Nanobody design review: bacillithiol system redox-active protein YtxJ

Target, YtxJ from an Acidobacteriota bacterium: MIVDLRQDHDLEDLVDRSKTDPVLIFKHSTQCPISAQAYEEFTDFAEGARGLVCGAVLVIENRRLSNAIAERFGLRHESPQALLIKDGRVVWHASHWSITSESLTEALVSYAESTHQRN

Starting nanobody (VHH): DVQLQESGGGLVQAGGSLRLSCAASGSTFPAIVSGWWRQAPGKEREFVARIIVSGITTLADSVKGRFTISIDSAENTLALQMNRLKPEDTAVYYCFAFYRRQYWGQGTQVTVSS

Predicted complex (target, then binder):
Amino acid sequence: MIVDLRQDHDLEDLVDRSKTDPVLIFKHSTQCPISAQAYEEFTDFAEGARGLVCGAVLVIENRRLSNAIAERFGLRHESPQALLIKDGRVVWHASHWSITSESLTEALVSYAESTHQRN
Amino acid sequence: DVQLQESGGGLVQAGGSLRLSCAASGSTFPAIVSGWWRQAPGKEREFVARIIVSGITTLADSVKGRFTISIDSAENTLALQMNRLKPEDTAVYYCFAFYRRQYWGQGTQVTVSS
């Protein structure tokens, strides 16, 4: 299930969730073929990702929220853009054609197997 | 929280097979990442196999074609089928799961005699 981010509190809820569950946010442009292809990769990945909280923001329709995401994490806005968040921090991001089922998988695995989390 | 318990280790002759199982308490497989690592005496723990929540599997080069990782939904367990075992496969095998944080089992000894 993918949460539709439309308002500031939707983002805050996901940031709070990131204290417990890793959260993946996708910035989507409905007018961009690259974003459409990346969005299909993202949605296919999210359908199998039990324990991963996923959200999407339509960057044109929700421009203010899209800009707020960039400001909050100090990350240059791009679309399409995927952000993996844990404990309120972006631990991985990718943009444009770099967003694939493979790169999303590698990001999640790399985070999950990181030695700094052992204990 | 999650506790992992391995079973199925033991002594086997080279060329033989073993099937390891890992049961998780409180949570069901698949986890976001589930896997097997091993550690031989005097060596660092090394990756053997993983399966992610989407079903994609990855095996270490040294075990490709011989080992298979799977999740048994009916039994709620992670399994490692080990075929054509070699003395070099001798190690303690650890179950690993990432579900909000890392969890490791206590390990099960696999010994392959020549």

The site comprised the target's loop around Gly48 to Leu52, its helix from Thr105 to Thr115, and neighbouring Asp21 and Pro22. The starting binder set Ile32 (CDR1) and Val53 (CDR2) against the loop, Val33 and Ile52 along the helix, and Phe98 (CDR3) between Pro22 and the helix. Its Trp37, Arg50 and Phe96 gathered around target Glu113.

Numbering is sequential along each chain. All structures and changes in binding were computed, and none was checked by experiment. Each round mutated the best design so far, called the template.

Round 1. Ile32Leu made the nanobody more likely to bind, by the model, and entered the template. Isoleucine had touched target Gly51 and Leu108, whereas leucine kept only Gly51. Binder Gln102 gained a hydrogen bond to the backbone of target Glu113, and Val53 left target Gly48. These contacts did not clearly explain the gain.

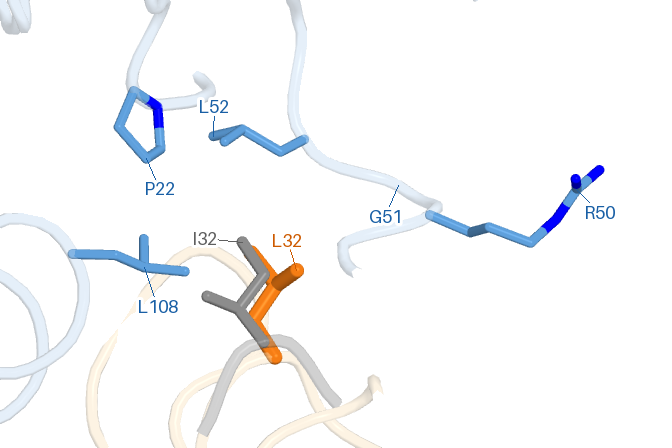
Ile32Leu near target Gly51 and Leu108, with the old side chain gray, the new one orange and target residues blue. The close-ups each come from a single predicted structure, whose polar contacts are dashed; the text goes by what most predictions agree on, which may be fewer bonds.

Round 2. With Phe98Ile and Arg101Ser in CDR3, the model judged binding far less likely. Phe98 had rested on target Tyr111, Ala112 and Gln117, while Arg101 only grazed Gln117. The mutant could not be placed reliably on the target. Losing the aromatic ring was a plausible cause, although the mutations were not separated.

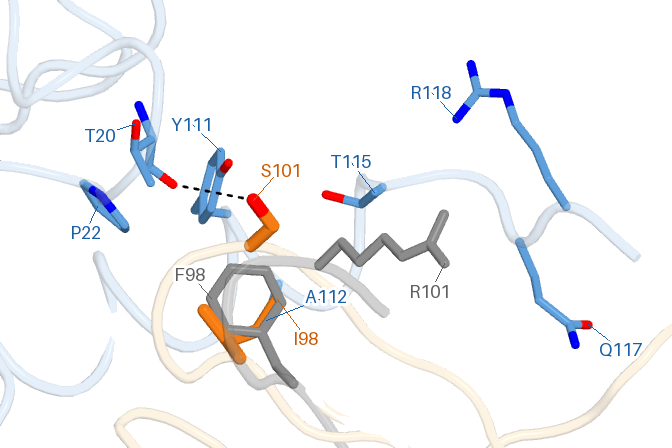
Phe98Ile and Arg101Ser near target Pro22, Tyr111, Ala112 and Gln117.

Round 3. Val53Phe and Thr57Ile in CDR2 raised the modelled likelihood of binding, and both were kept. Valine had reached only target Ala49, but phenylalanine also covered Phe45, Gly48 and Leu108. Binder Leu32 gained target Ala49, while Ser54 and Gln102 lost hydrogen bonds to the target backbone. Position 57 made no lasting contact either way, so better coverage of a hydrophobic patch may explain the pair's advantage.

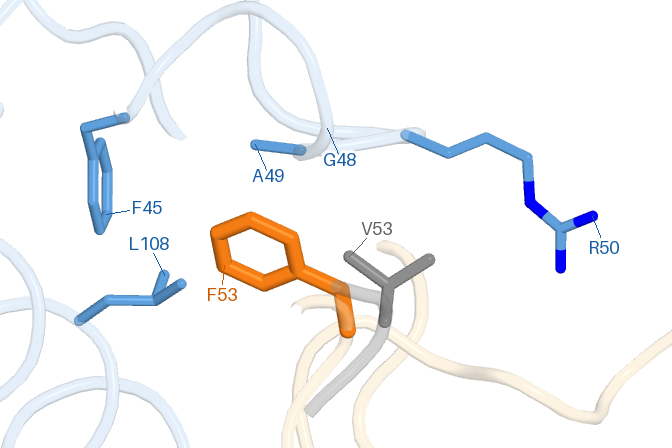
Val53Phe beside target Phe45, Gly48, Ala49 and Leu108.

Round 4. The design carrying Leu32Trp and Arg50His was far less likely to bind, by the model. In this template, Leu32 lay against target Ala49 through Leu52 and Leu108. Tryptophan kept most of these contacts, reached Pro22 and hydrogen-bonded to the backbone of target Arg50, but binder Val33, Phe53 and Phe98 each lost some packing. Binder His50 offered target Glu113 a hydrogen bond in place of a salt bridge. Crowding, the lost charge or both could have been responsible.

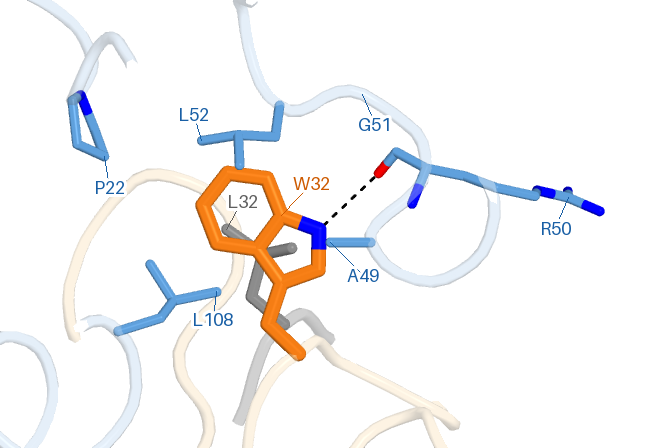
Leu32Trp among target Pro22, Arg50, Leu52 and Leu108.

Round 5. Leu32Phe lowered the predicted chance of binding. The ring retained target Ala49 and Leu108 but gave up leucine's contacts with target Arg50, Gly51 and Leu52, and binder Phe53 came off Leu108. A flat, rigid side chain apparently followed this loop less well than leucine.

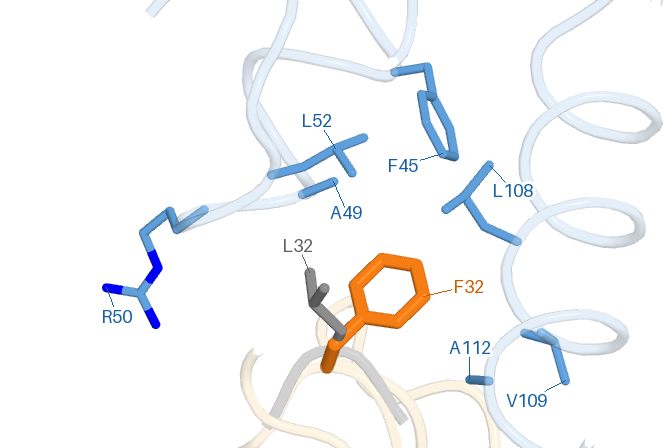
Leu32Phe near target Ala49, Arg50, Leu52 and Leu108.

Round 6. Phe96Arg in CDR3 left the nanobody less likely to bind in the model. Arginine replaced the ring's packing against target Glu113 with a salt bridge, but binder Arg50 lost its own bridge to that glutamate and Trp37 lost contact with it. The new charge pair seemingly did not repay the interactions given up.

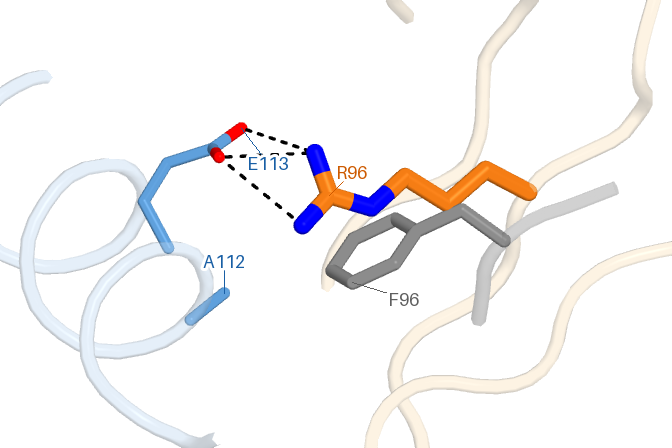
Phe96Arg beside target Ala112 and Glu113.

Round 7. Thr28Glu in CDR1 and Arg101Gln in CDR3 together made binding more likely, by the model, and joined the template. Thr28 had no stable contact, whereas glutamate brushed target Arg50. Position 101 stayed clear of the target before and after, and binder Gln102 left target Gln117. Attraction between Glu28 and target Arg50 may have helped, but so faint a contact could not settle which mutation mattered.

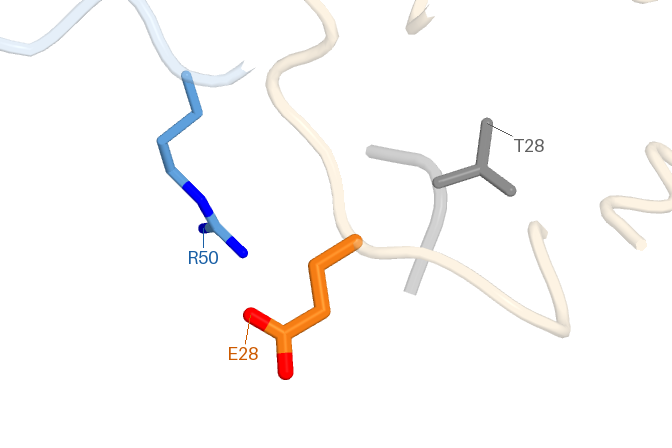
Thr28Glu near target Arg50.

Round 8. After Val33Ala and Phe53Val, predicted binding became far less likely. Val33 had sat on target Val109 and Ala112, and Phe53 on Phe45, Gly48, Ala49 and Leu108. No dependable arrangement emerged for the mutant complex. Shrinking both side chains probably removed too much nonpolar surface.

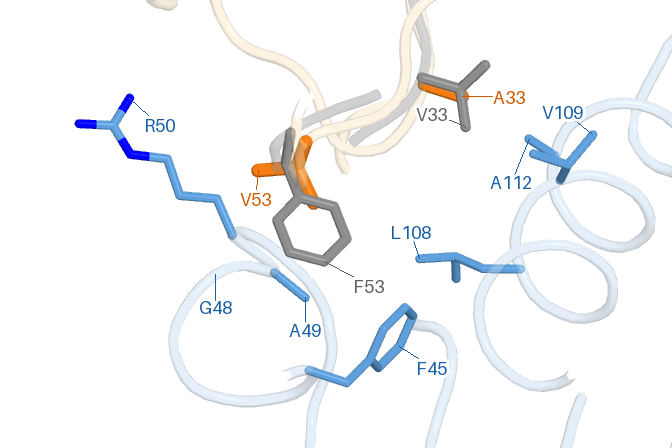
Phe53Val and Val33Ala near target Phe45, Leu108, Val109 and Ala112.

Round 9. Phe96Arg, applied to the newer template, again made binding less likely by the model. This time arginine only skimmed target Ala112, Glu113 and Gln117, and binder Arg50 kept its salt bridge. Both attempts lost the packing of Phe96 and Trp37 against target Glu113, suggesting that aromatic contact with the glutamate was worth more than another positive charge.

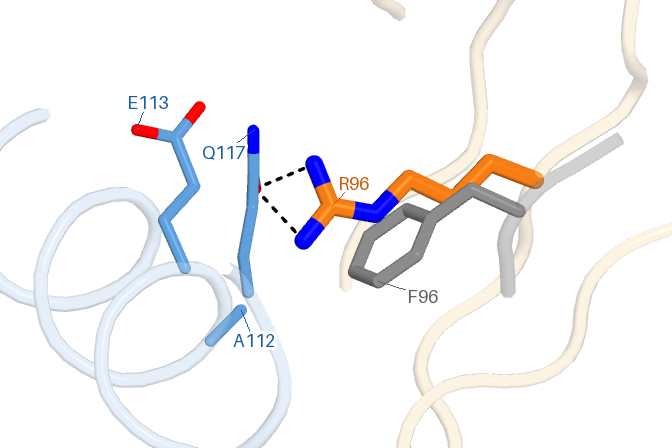
Phe96Arg near target Ala112, Glu113 and Gln117.

Round 10. The reversions Glu28Thr and Leu32Ile reduced the computed likelihood of binding. Threonine lost the light contact with target Arg50, and isoleucine held only target Leu108, releasing the loop. Binder Ile52 and Phe53 also left target Thr105 and Leu108, respectively. New contacts with target Asp21 and Arg118 apparently did not compensate.

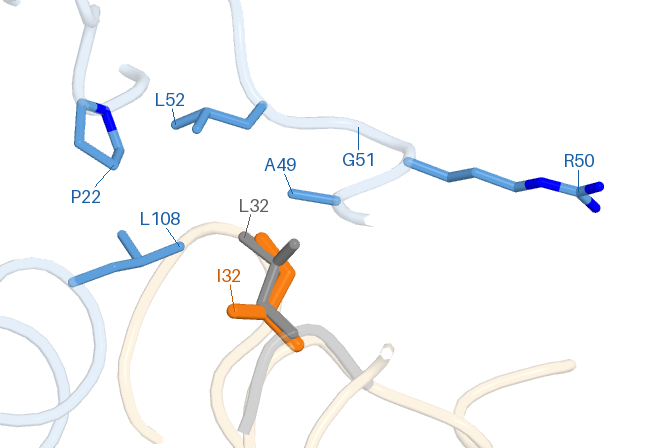
Leu32Ile beside target Ala49 through Leu52 and Leu108.

Round 11. Phe98Leu was far less likely to bind than the template, according to the model. Leucine kept target Tyr111 and Ala112 but exchanged Pro22 for Leu108, while binder Leu32 lost target Arg50, Gly51 and Leu52. Hydrophobicity alone seemed insufficient here, perhaps because the ring was needed to span Pro22 and the helix.

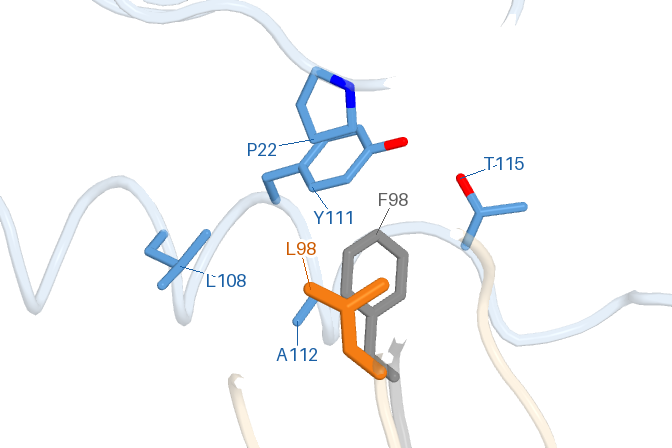
Phe98Leu among target Pro22, Leu108, Tyr111 and Ala112.

Round 12. With Leu32Ile alone, the model rated binding less likely. Isoleucine again touched only target Leu108, losing Ala49 through Leu52, and binder Ile52 again left target Thr105. This reversion was therefore unfavorable even with Glu28 present. Since the two side chains are isomers, leucine's branching farther from the backbone probably gave the better fit.

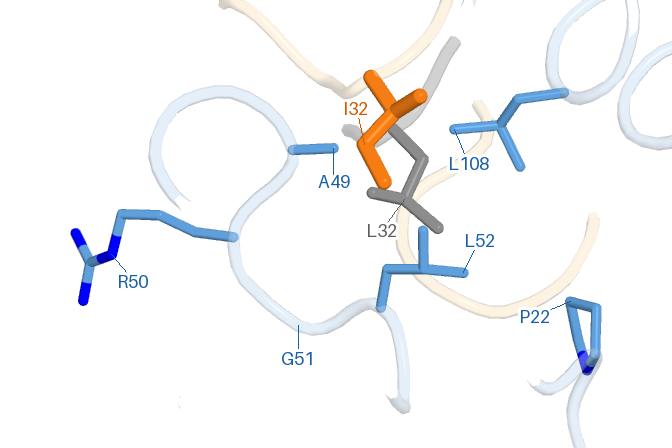
Leu32Ile near target Pro22, Ala49 through Leu52 and Leu108.

Round 13. Val33Ile with Gln102Lys gave a design less likely to bind, by the model. Ile33 kept target Val109 but lost Ala112. Lysine leaned on Ala112 without glutamine's hydrogen bonds to the backbone of target Ala112 and Glu113, and binder Leu32 lost much of the loop. Either the added bulk at 33 or the missing amide at 102 may have disturbed the fit.

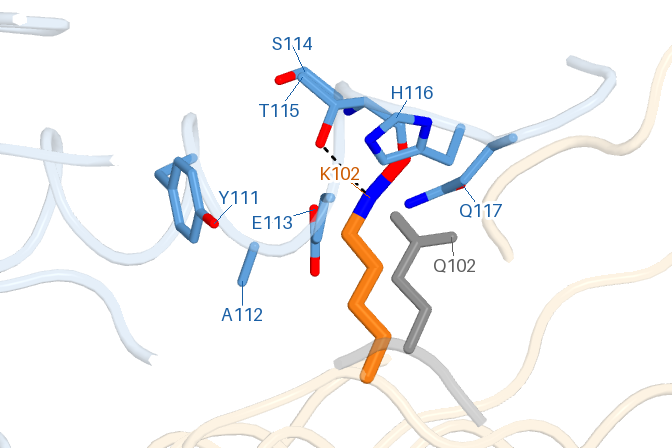
Gln102Lys beside target Ala112, Glu113 and Ser114.

Round 14. Leu32Tyr and Val33Leu sharply cut the predicted likelihood of binding. Tyrosine lost the target loop and scarcely reached Leu108, while Leu33 kept target Val109 and traded Ala112 for Glu113. This stretch of CDR1 may have lacked room for two larger side chains together.

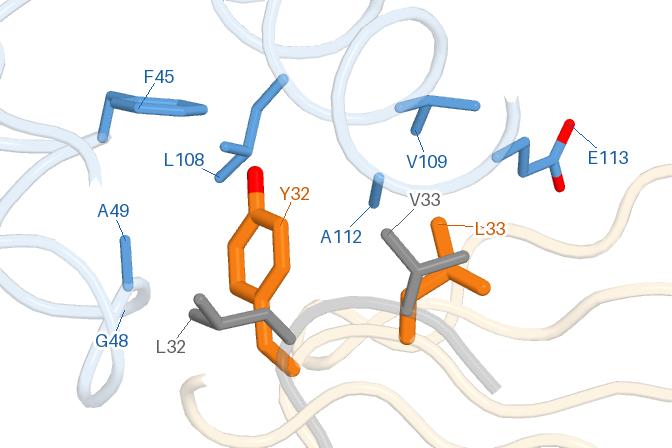
Leu32Tyr and Val33Leu near target Ala49, Leu108, Val109 and Glu113.

Round 15. Combining Phe53Val and Gln102Glu made binding far less likely in the model. Valine touched target Ala49 and Arg50 but lost Phe45, Gly48 and Leu108. Glu102 hydrogen-bonded to target His116 instead of the helix backbone, consistent with a carboxylate being unable to donate hydrogen bonds to carbonyls. Binder Leu32 and Trp37 lost contacts too, and each mutation's share remained unknown.

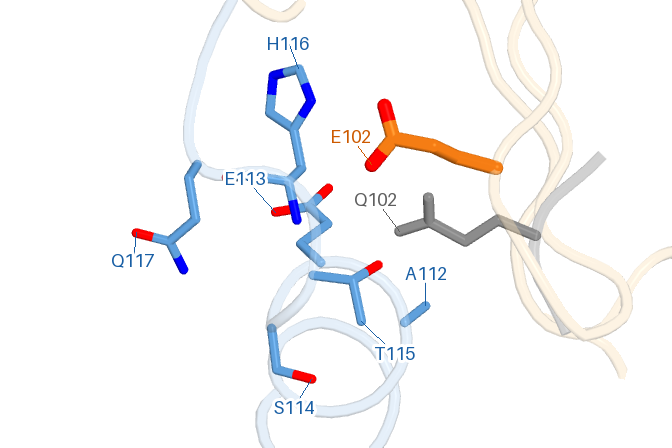
Gln102Glu near target Ala112, Glu113 and His116.

Round 16. For Phe98Gln, the modelled chance of binding was far lower. Glutamine retained target Ala112 but lost Pro22 and Tyr111, although binder Phe96 and Arg100 gained packing on target Ala112 and Asp21, respectively. As with leucine, the replacement appeared unable to supply the broad surface of the ring.

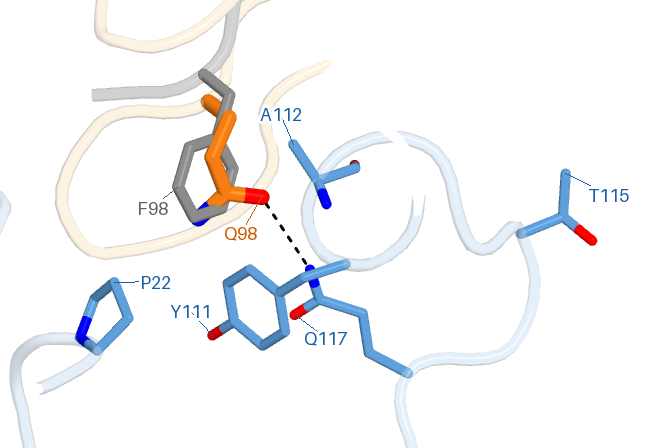
Phe98Gln among target Pro22, Tyr111 and Ala112.

The best design was the template formed in round 7, carrying Thr28Glu, Ile32Leu, Val53Phe, Thr57Ile and Arg101Gln. By the model, it was far more likely to bind than the start, and its interface was predicted with confidence.

Final nanobody: DVQLQESGGGLVQAGGSLRLSCAASGSEFPALVSGWWRQAPGKEREFVARIIFSGIITLADSVKGRFTISIDSAENTLALQMNRLKPEDTAVYYCFAFYRQQYWGQGTQVTVSS

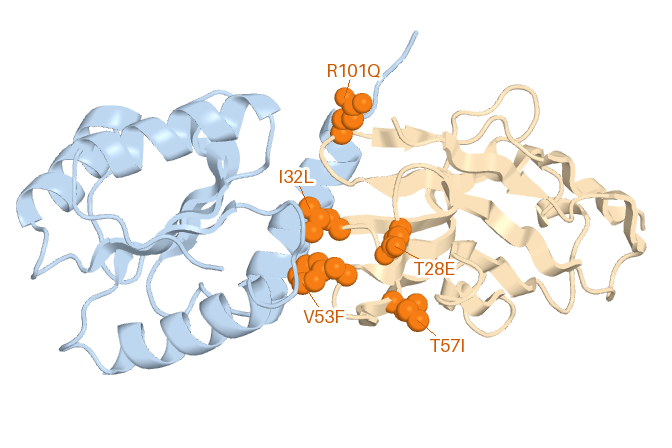
The whole final complex, with the target pale blue, the binder pale orange and side chains that differ from the start as orange spheres.

The predictions favored closely fitted hydrophobic side chains on the binder: leucine at 32 against the target's Ala49 to Leu52 loop, and phenylalanine at 98 across target Pro22, Tyr111 and Ala112. Around target Glu113, they favored an aromatic ring at 96 alongside binder Trp37. Paired mutations also supported, less directly, phenylalanine at 53 over target Phe45 and Leu108, a compact valine at 33, arginine at 50 for the Glu113 salt bridge, and glutamine at 102 for hydrogen bonds to the helix backbone. Binder Glu28, Ile57 and Gln101 were peripheral, and their individual value was unresolved. The changes to avoid, by the model, were isoleucine or aromatics at 32, arginine at 96, shrinking 33 and 53 together, and removing the ring at 98.